# Fitting a two-helix minibinder to phosphoribosyl-ATP pyrophosphohydrolase

How can a small protein cover oily side chains while also accommodating the charges beside them? That is the problem posed by this site on phosphoribosyl-ATP pyrophosphohydrolase from Pseudomonadota, where nonpolar loop residues lie near lysines on a helix. Every structure here is predicted, and the outcomes are computed from those structures rather than measured.

Target sequence: MTLIKQIEDWFKAAMPEPTDDNRRVQLGCHLEEVDEMMEATSVGNPLICEDLSGYMTDNNLSLSVIASKLKKGLFNQVKIRDKTAFADALADQIVTAIGLAYMHGIDIEGALNEVNRSNWSKFVDGKPVFDENGKIKKGDGYTPPDLSKFVGDKK

Starting binder: MTKREQLLDLKESTFDAYVEDVQKVLDKEKAGKISKATADQMIDILTNDYKAFVALIDAKLAE

Modelled complex:
Amino acid sequence: MTLIKQIEDWFKAAMPEPTDDNRRVQLGCHLEEVDEMMEATSVGNPLICEDLSGYMTDNNLSLSVIASKLKKGLFNQVKIRDKTAFADALADQIVTAIGLAYMHGIDIEGALNEVNRSNWSKFVDGKPVFDENGKIKKGDGYTPPDLSKFVGDKK
Amino acid sequence: MTKREQLLDLKESTFDAYVEDVQKVLDKEKAGKISKATADQMIDILTNDYKAFVALIDAKLAE
Repeated sequence: MTLIKQIEDWFKAAMPEPTDDNRRVQLGCHLEEVDEMMEATSVGNPLICEDLSGYMTDNNLSLSVIASKLKKGLFNQVKIRDKTAFADALADQIVTAIGLAYMHGIDIEGALNEVNRSNWSKFVDGKPVFDENGKIKKGDGYTPPDLSKFVGDKK
Repeated sequence: MTKREQLLDLKESTFDAYVEDVQKVLDKEKAGKISKATADQMIDILTNDYKAFVALIDAKLAE
């Protein structure tokens, strides 16, 4: 039995008939782990400030804005303040995501297998190909993931 | 490249990122994924973020 199935079985044992309240709370738990991961990091740009955590809080930056700045290099320095807390938050993001999928009737292991298949199909002859910006290109063999058979009857 | 030149480049990159992020919101609205009211609110948030980040860069330029 895979680790994903063992974790899913734990949620099933704890919560055999998930309710709408369970699903709502679990979504909150997952978002909390993302927040804890960010708290374990120091994000900055040495040209202006080594640690922009105060700037992010003072300006109420959304996750989408923070993500954009990280991806575009406007926040170009990331340091791990607490590696154990960072690792714990990463593990808990995976665990809470598996629980959330279970509570919504999603076959998360099947979905992960399909996403993984799709990601590998981006490669050409087993190797990545990059565009001018360093992003992995979708090679000619790329097929997008089809998750329709893993999402169940929408409960 | 001097620190001043690096800060001016960062300011230009900040504007370019802002324009791209606004376009993503407009594309979502055109595709019907978000309402006009939601798109306007998201653009206001992006504009305020742009202004705040430029102010931080400008403060460093004035040092």

Each trial makes replacements in the running best, initially this binder. Residues belong to the binder unless identified as the target's.

## Contacts along both helices

Trial 1 is Q6A+E20D+D49H. Gln6 rests on target Leu47, while Glu20 and Asp49 form salt bridges with target Lys72 and Lys69, respectively. Does this improve, impair or maintain binding?

Result: It likely impairs it. Ala6 and Asp20 preserve the old contacts. His49 hydrogen-bonds to target Tyr55 and Asn59 but gives up the Lys69 bridge, a plausible cost.

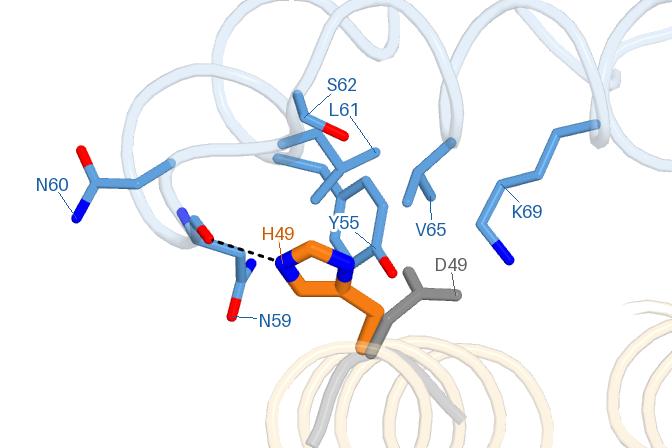
D49H near target Tyr55, Asn59 and Lys69, with the old side chain gray, the new one orange and target residues blue. These views use one predicted model apiece and draw its polar contacts as dashes; a bond that most other predictions lack is treated as absent in the text.

Trial 2 is K3R+Q6M+L7Y. On helix 1, Gln6 and Leu7 lie against target Leu47, which Lys3 grazes. Does predicted binding rise?

Result: It doesn't; it stays about level. Met6 and Tyr7 still cover Leu47, and Tyr7 hydrogen-bonds to its backbone, while Arg3 has no steady partner. This edge seems tolerant.

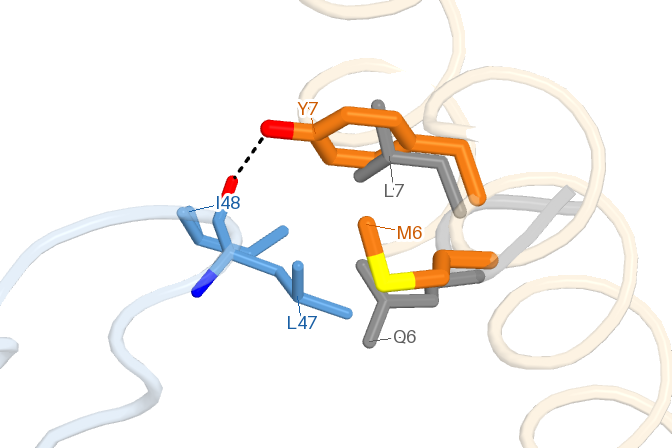
L7Y+Q6M beside target Leu47 and Ile48.

Trial 3 is E20Y+A52G+K60Q. Glu20 pairs with target Lys72, Ala52 meets target Tyr55, and Lys60 meets target Ile48. If built, would this variant beat the running best?

Result: Probably not; they'd be even. Gly52 nearly loses Tyr55, but Tyr20 lies against Lys72 and Gln60 against Ile48. The Glu20 salt bridge appears dispensable.

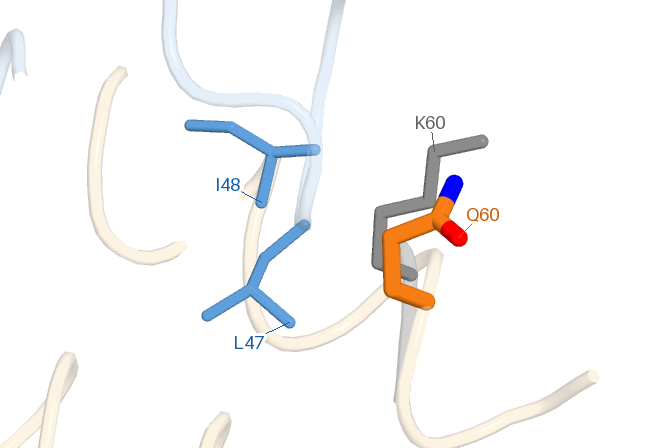
K60Q near target Leu47 and Ile48.

## The patch around target Ile48 and Tyr55

Trial 4 is F53S+L56N+I57L, all on helix 2. Phe53 nestles among target Ile48, Tyr55, Lys69, Leu74 and Phe75. Leu56 covers Ile48 and Tyr55, and Ile57 skims Ile48. Is binding improved, impaired or maintained?

Result: Likely impaired severely, with no reliable placement of the binder. Small polar side chains presumably cannot bury this oily surface.

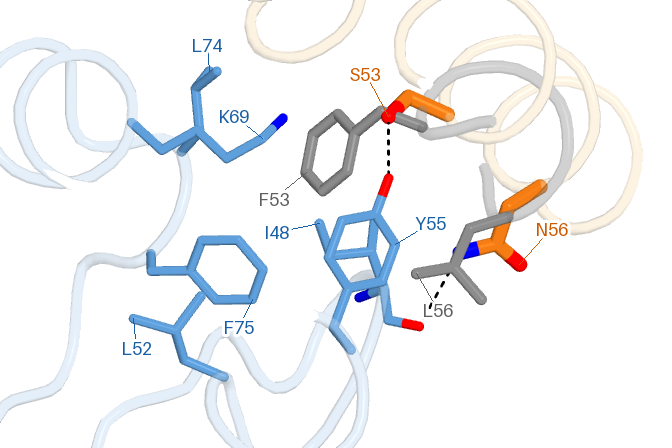
F53S+L56N by target Ile48, Tyr55, Leu74 and Phe75.

Trial 5 is D21S+F53L+L56V. Asp21 bonds to target Ser68 and Lys72, while Phe53 and Leu56 cover the nonpolar patch. Does this raise predicted binding?

Result: No, it lowers it. Ser21 loses both bonds, and Val56 keeps its neighbours. Leu53 no longer reaches target Ile48, Leu74 or Phe75, suggesting that size matters alongside oiliness.

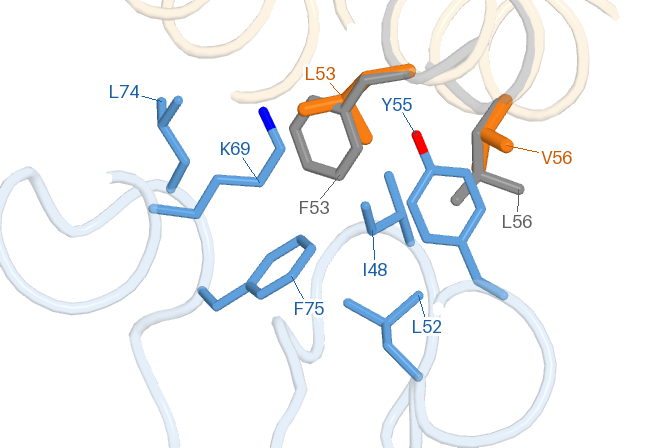
F53L+L56V amid target Ile48, Tyr55, Leu74 and Phe75.

Trial 6 is S13V+T14S+D49T. Ser13 and Thr14 brush target Leu74, and Asp49 contacts target Val65 and Lys69. Would this variant outdo the running best?

Result: Probably not; it would fall short. Val13 gains packing on Leu74, but neutral Thr49 cannot form the salt bridge, and Phe53 loses its hydrogen bond to target Tyr55. The missing charge is again a suspect.

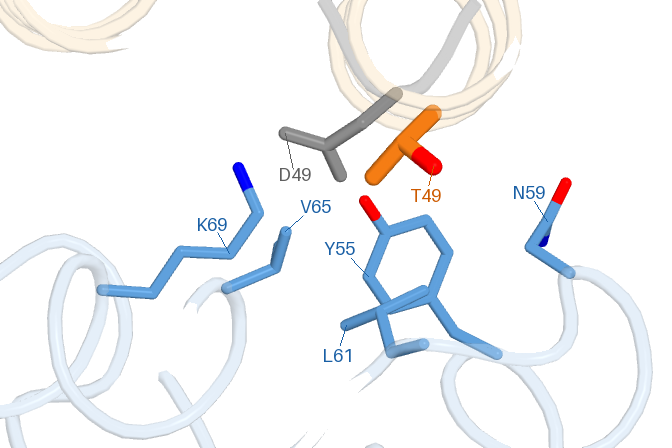
D49T near target Tyr55, Leu61 and Lys69.

Trial 7 is L7D+D49V+F53Y. Leu7 covers target Leu47, Asp49 pairs with target Lys69, and Phe53 occupies the patch. Does binding improve, suffer or hold?

Result: It likely suffers greatly, and the pose is uncertain. A charge facing leucine, a lost salt bridge and a hydroxyl in oily surroundings could each contribute.

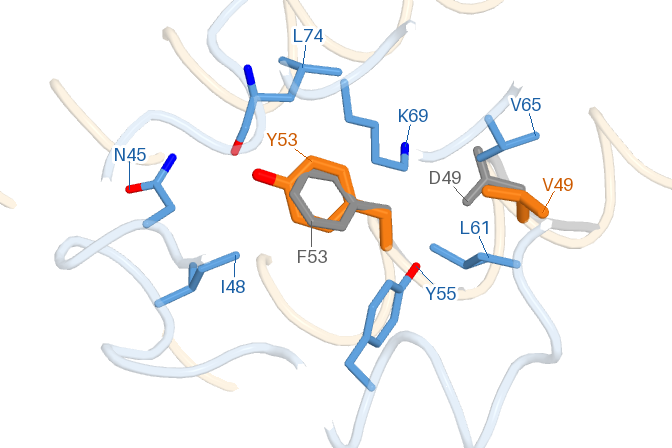
F53Y+D49V, laid onto the earlier design's pose, near target Ile48, Tyr55 and Lys69.

## From target Ser68 to Phe75, and the neighbouring patch

Trial 8 is A17E+D21E+L46A. Ala17 meets target Lys72, Asp21 bonds to it and to target Ser68, and Leu46 grazes target Val65. Is binding expected to rise?

Result: No, it is essentially flat. Glu21 keeps Ser68 but loses Lys72, while Glu17 bonds to target Ser68 and Lys69. Ala46 has no lasting contact. Gains and losses may cancel.

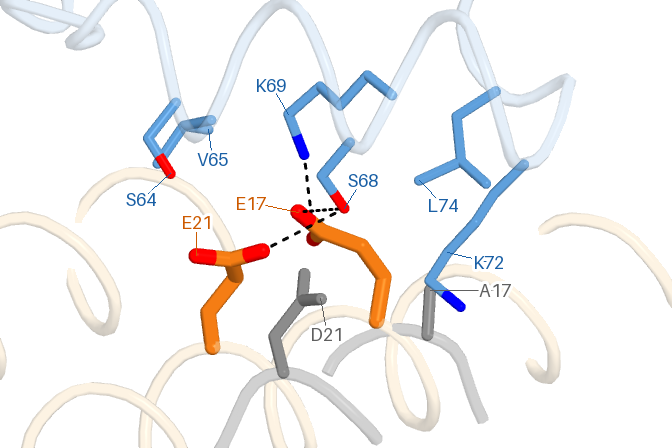
A17E+D21E facing target Ser68, Lys69 and Lys72.

Trial 9 is T14A+A17T+L56V. Thr14 skims target Leu74, Ala17 meets target Lys72, and Leu56 covers target Ile48 and Tyr55. Would this beat the running best?

Result: Probably not; they'd be about equal. Thr17 adds Leu74, and Val56 retains both partners. Valine seems adequate here, so trial 5's decline more likely comes from its other replacements.

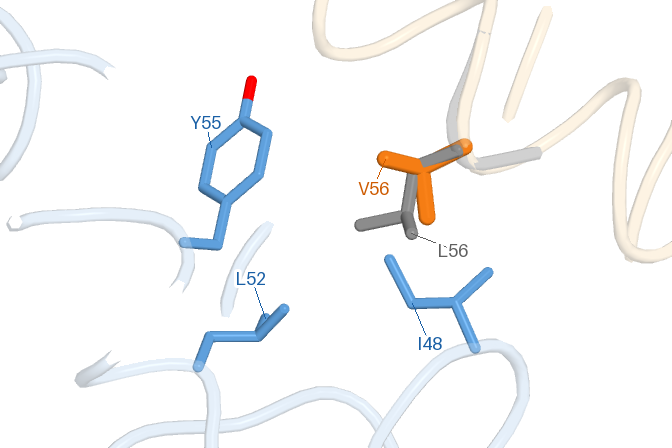
L56V beside target Ile48, Leu52 and Tyr55.

Trial 10 is L7F+A52G+F53L. Leu7 touches target Leu47, Ala52 touches target Tyr55, and Phe53 spans the patch. Is binding improved, impaired or maintained?

Result: Likely impaired. Phe7 keeps Leu47, but Leu53 again misses target Ile48, Leu74 and Phe75. Since Gly52 is tolerated in trial 3, suspicion falls on the missing ring.

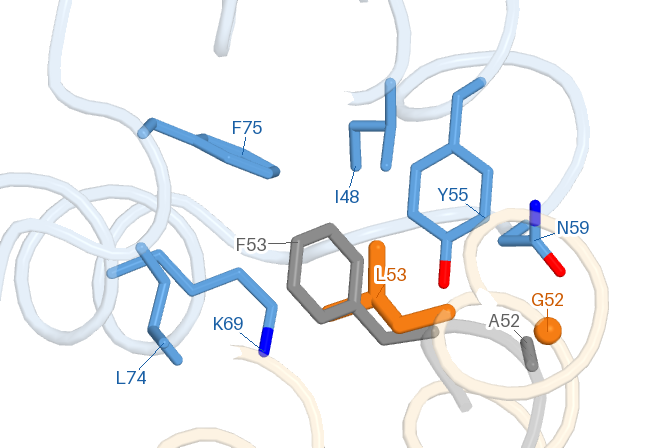
F53L+A52G near target Ile48, Tyr55, Leu74 and Phe75.

Trial 11 is A17S+L46F+L56F. Ala17 meets target Lys72, Leu46 grazes target Val65, and Leu56 covers target Ile48 and Tyr55. Does predicted binding rise?

Result: It doesn't; little changes. Ser17 bonds to target Ser68, Phe46 settles on target Ser64 and Val65, and Phe56 extends to target Cys49 and Leu52. The contacts don't explain why this brings no gain.

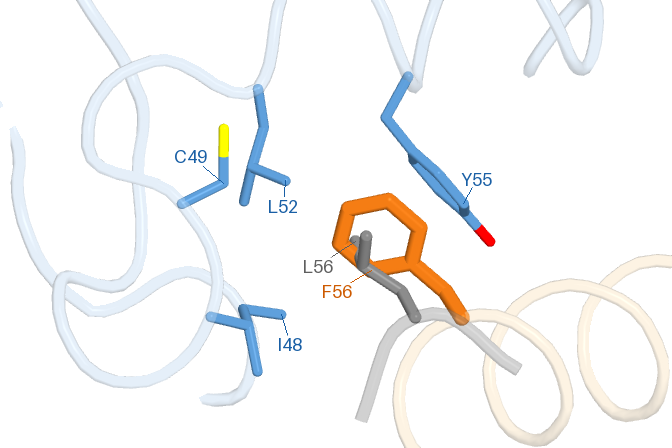
L56F against target Ile48, Cys49, Leu52 and Tyr55.

Trial 12 is L7V+D21N+F53A. Leu7 covers target Leu47, Asp21 bonds to target Ser68 and Lys72, and Phe53 fills the patch. If built, would this surpass the running best?

Result: Probably not; it would fall far short. Val7 only grazes Leu47, and Asn21 loses the salt bridge. Ala53 keeps just a backbone hydrogen bond to target Tyr55, presumably leaving the patch underfilled.

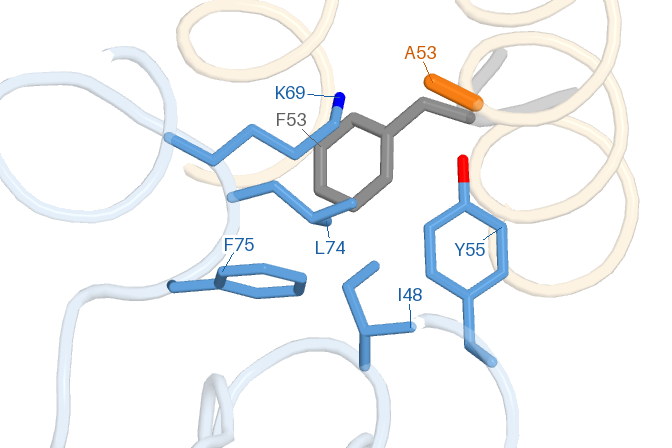
F53A among target Ile48, Tyr55, Leu74 and Phe75.

Trial 13 is E20R+F53E+L56Y. Glu20 pairs with target Lys72, while Phe53 and Leu56 share target Ile48 and Tyr55. Does this improve, impair or maintain binding?

Result: It likely impairs it sharply, and no trustworthy pose emerges. Burying glutamate among nonpolar residues is generally costly, and Arg20 may repel Lys72.

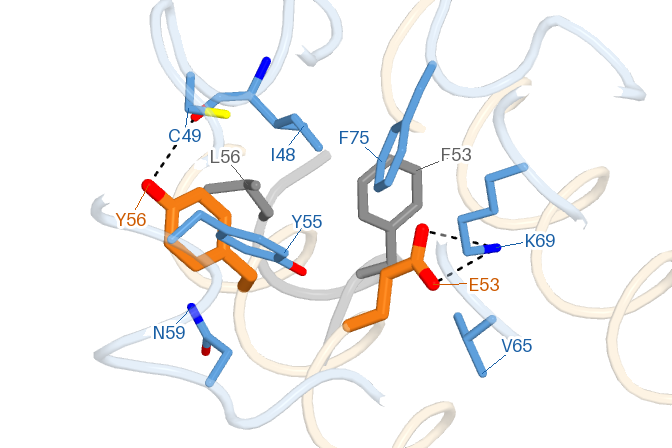
F53E+L56Y near target Ile48, Tyr55 and Phe75.

Trial 14 is K3W+T14M+F53L. Lys3 brushes target Leu47, Thr14 brushes target Leu74, and Phe53 spans the patch. Is binding predicted to rise?

Result: No, it drops steeply. Met14 gains Leu74, but Leu10 slips off target Ile48 and Leu74. Leu53 lacks both Phe53's reach and its hydrogen bond to target Tyr55. Weakened packing on both helices may explain the fall.

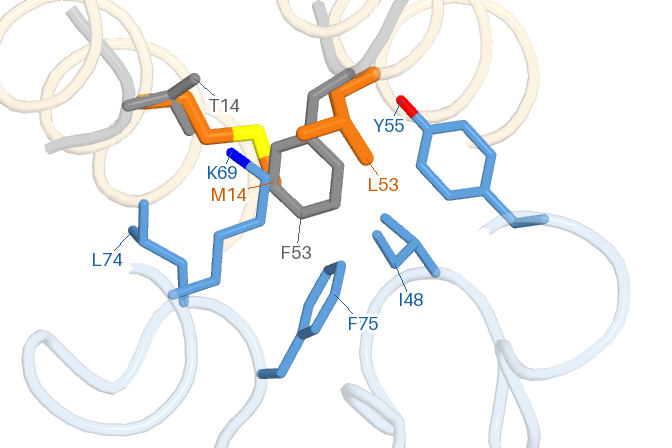
F53L+T14M near target Ile48, Tyr55 and Leu74.

## Target Lys72 and the nonpolar loop residues

Trial 15 is Q23A+K24E+L56F. Gln23 has no steady partner, Lys24 sits near the like charge of target Lys72, and Leu56 covers target Ile48 and Tyr55. Would this beat the running best?

Result: Most likely, yes, and all three replacements carry forward. Glu24 removes the like charge, though it only grazes Lys72. Phe56 adds target Cys49 and Leu52, and Ala23 stays clear. Because L56F also appears in the level trial 11, the gain may depend on the combination.

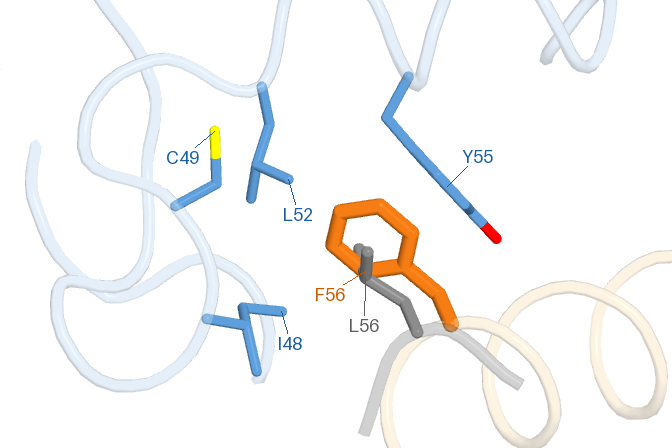
L56F beside target Ile48, Cys49, Leu52 and Tyr55.

Trial 16 is L7F+D9A+A17V. Leu7 rests on target Leu47, Asp9 has no regular contact, and Ala17 meets target Lys72. Is binding improved, impaired or maintained?

Result: Likely improved, and these replacements join the running best. Phe7 adds target Ile48 and Val17 adds target Leu74, while Thr14 and Ile57 settle onto Leu74 and Ile48, respectively. Broader nonpolar burial is a plausible reason, although no replacement is isolated.

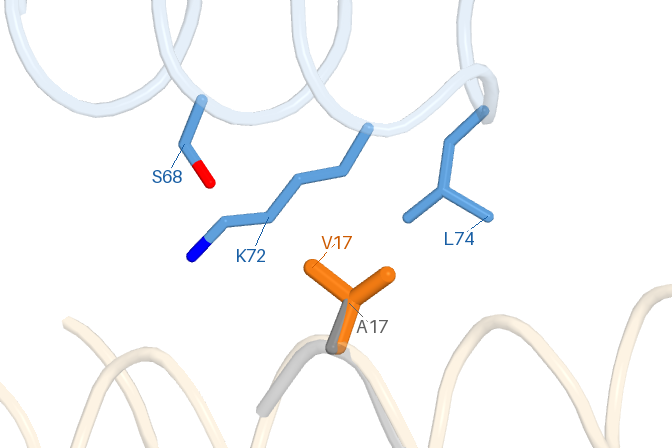
A17V near target Ser68, Lys72 and Leu74.

Trial 17 is L10W+S13Q+D49Y. Leu10 covers target Leu47 and Ile48, Ser13 skims target Leu74, and Asp49 pairs with target Lys69. Does this raise predicted binding?

Result: No, it lowers it greatly, leaving the pose in doubt. Tryptophan may crowd the interface, and tyrosine cannot supply aspartate's charge.

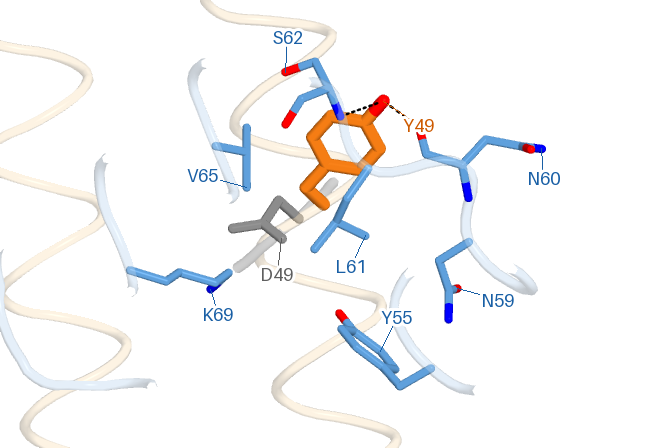
D49Y near target Tyr55, Val65 and Lys69.

## What this target wants

The overall best comes from trial 16 and carries L7F+D9A+A17V+Q23A+K24E+L56F. Its modelled interface is confident, and it is predicted to bind far better than the start.

Final binder: MTKREQFLALKESTFDVYVEDVAEVLDKEKAGKISKATADQMIDILTNDYKAFVAFIDAKLAE

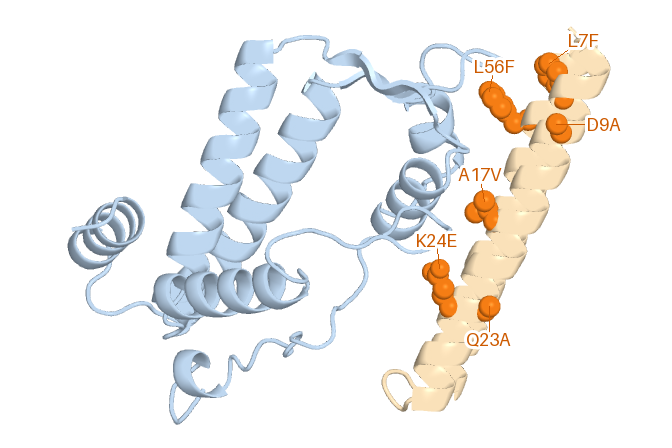
The whole final complex, with the target pale blue, the binder pale orange and side chains that differ from the start as orange spheres.

The predictions favor Phe53 at the centre, against target Ile48, Tyr55, Leu74 and Phe75, and Asp49 paired with target Lys69. Every variant replacing either fares worse, though always with other replacements present.

Around them, the predictions favor nonpolar coverage: Phe7 and Leu10 on target Leu47 and Ile48, Val17 on target Leu74, and Phe56 reaching target Cys49 and Leu52. Positions 7, 17 and 56 also tolerate alternatives. Acidic side chains suit target Lys72, which forms salt bridges with Glu20, Asp21 and Glu24 in the final model.

The predictions argue against shrinking position 53 or making it polar, removing the acid at 49, and probably placing positive charge beside target Lys72. Extra contacts elsewhere are no guarantee of a predicted gain.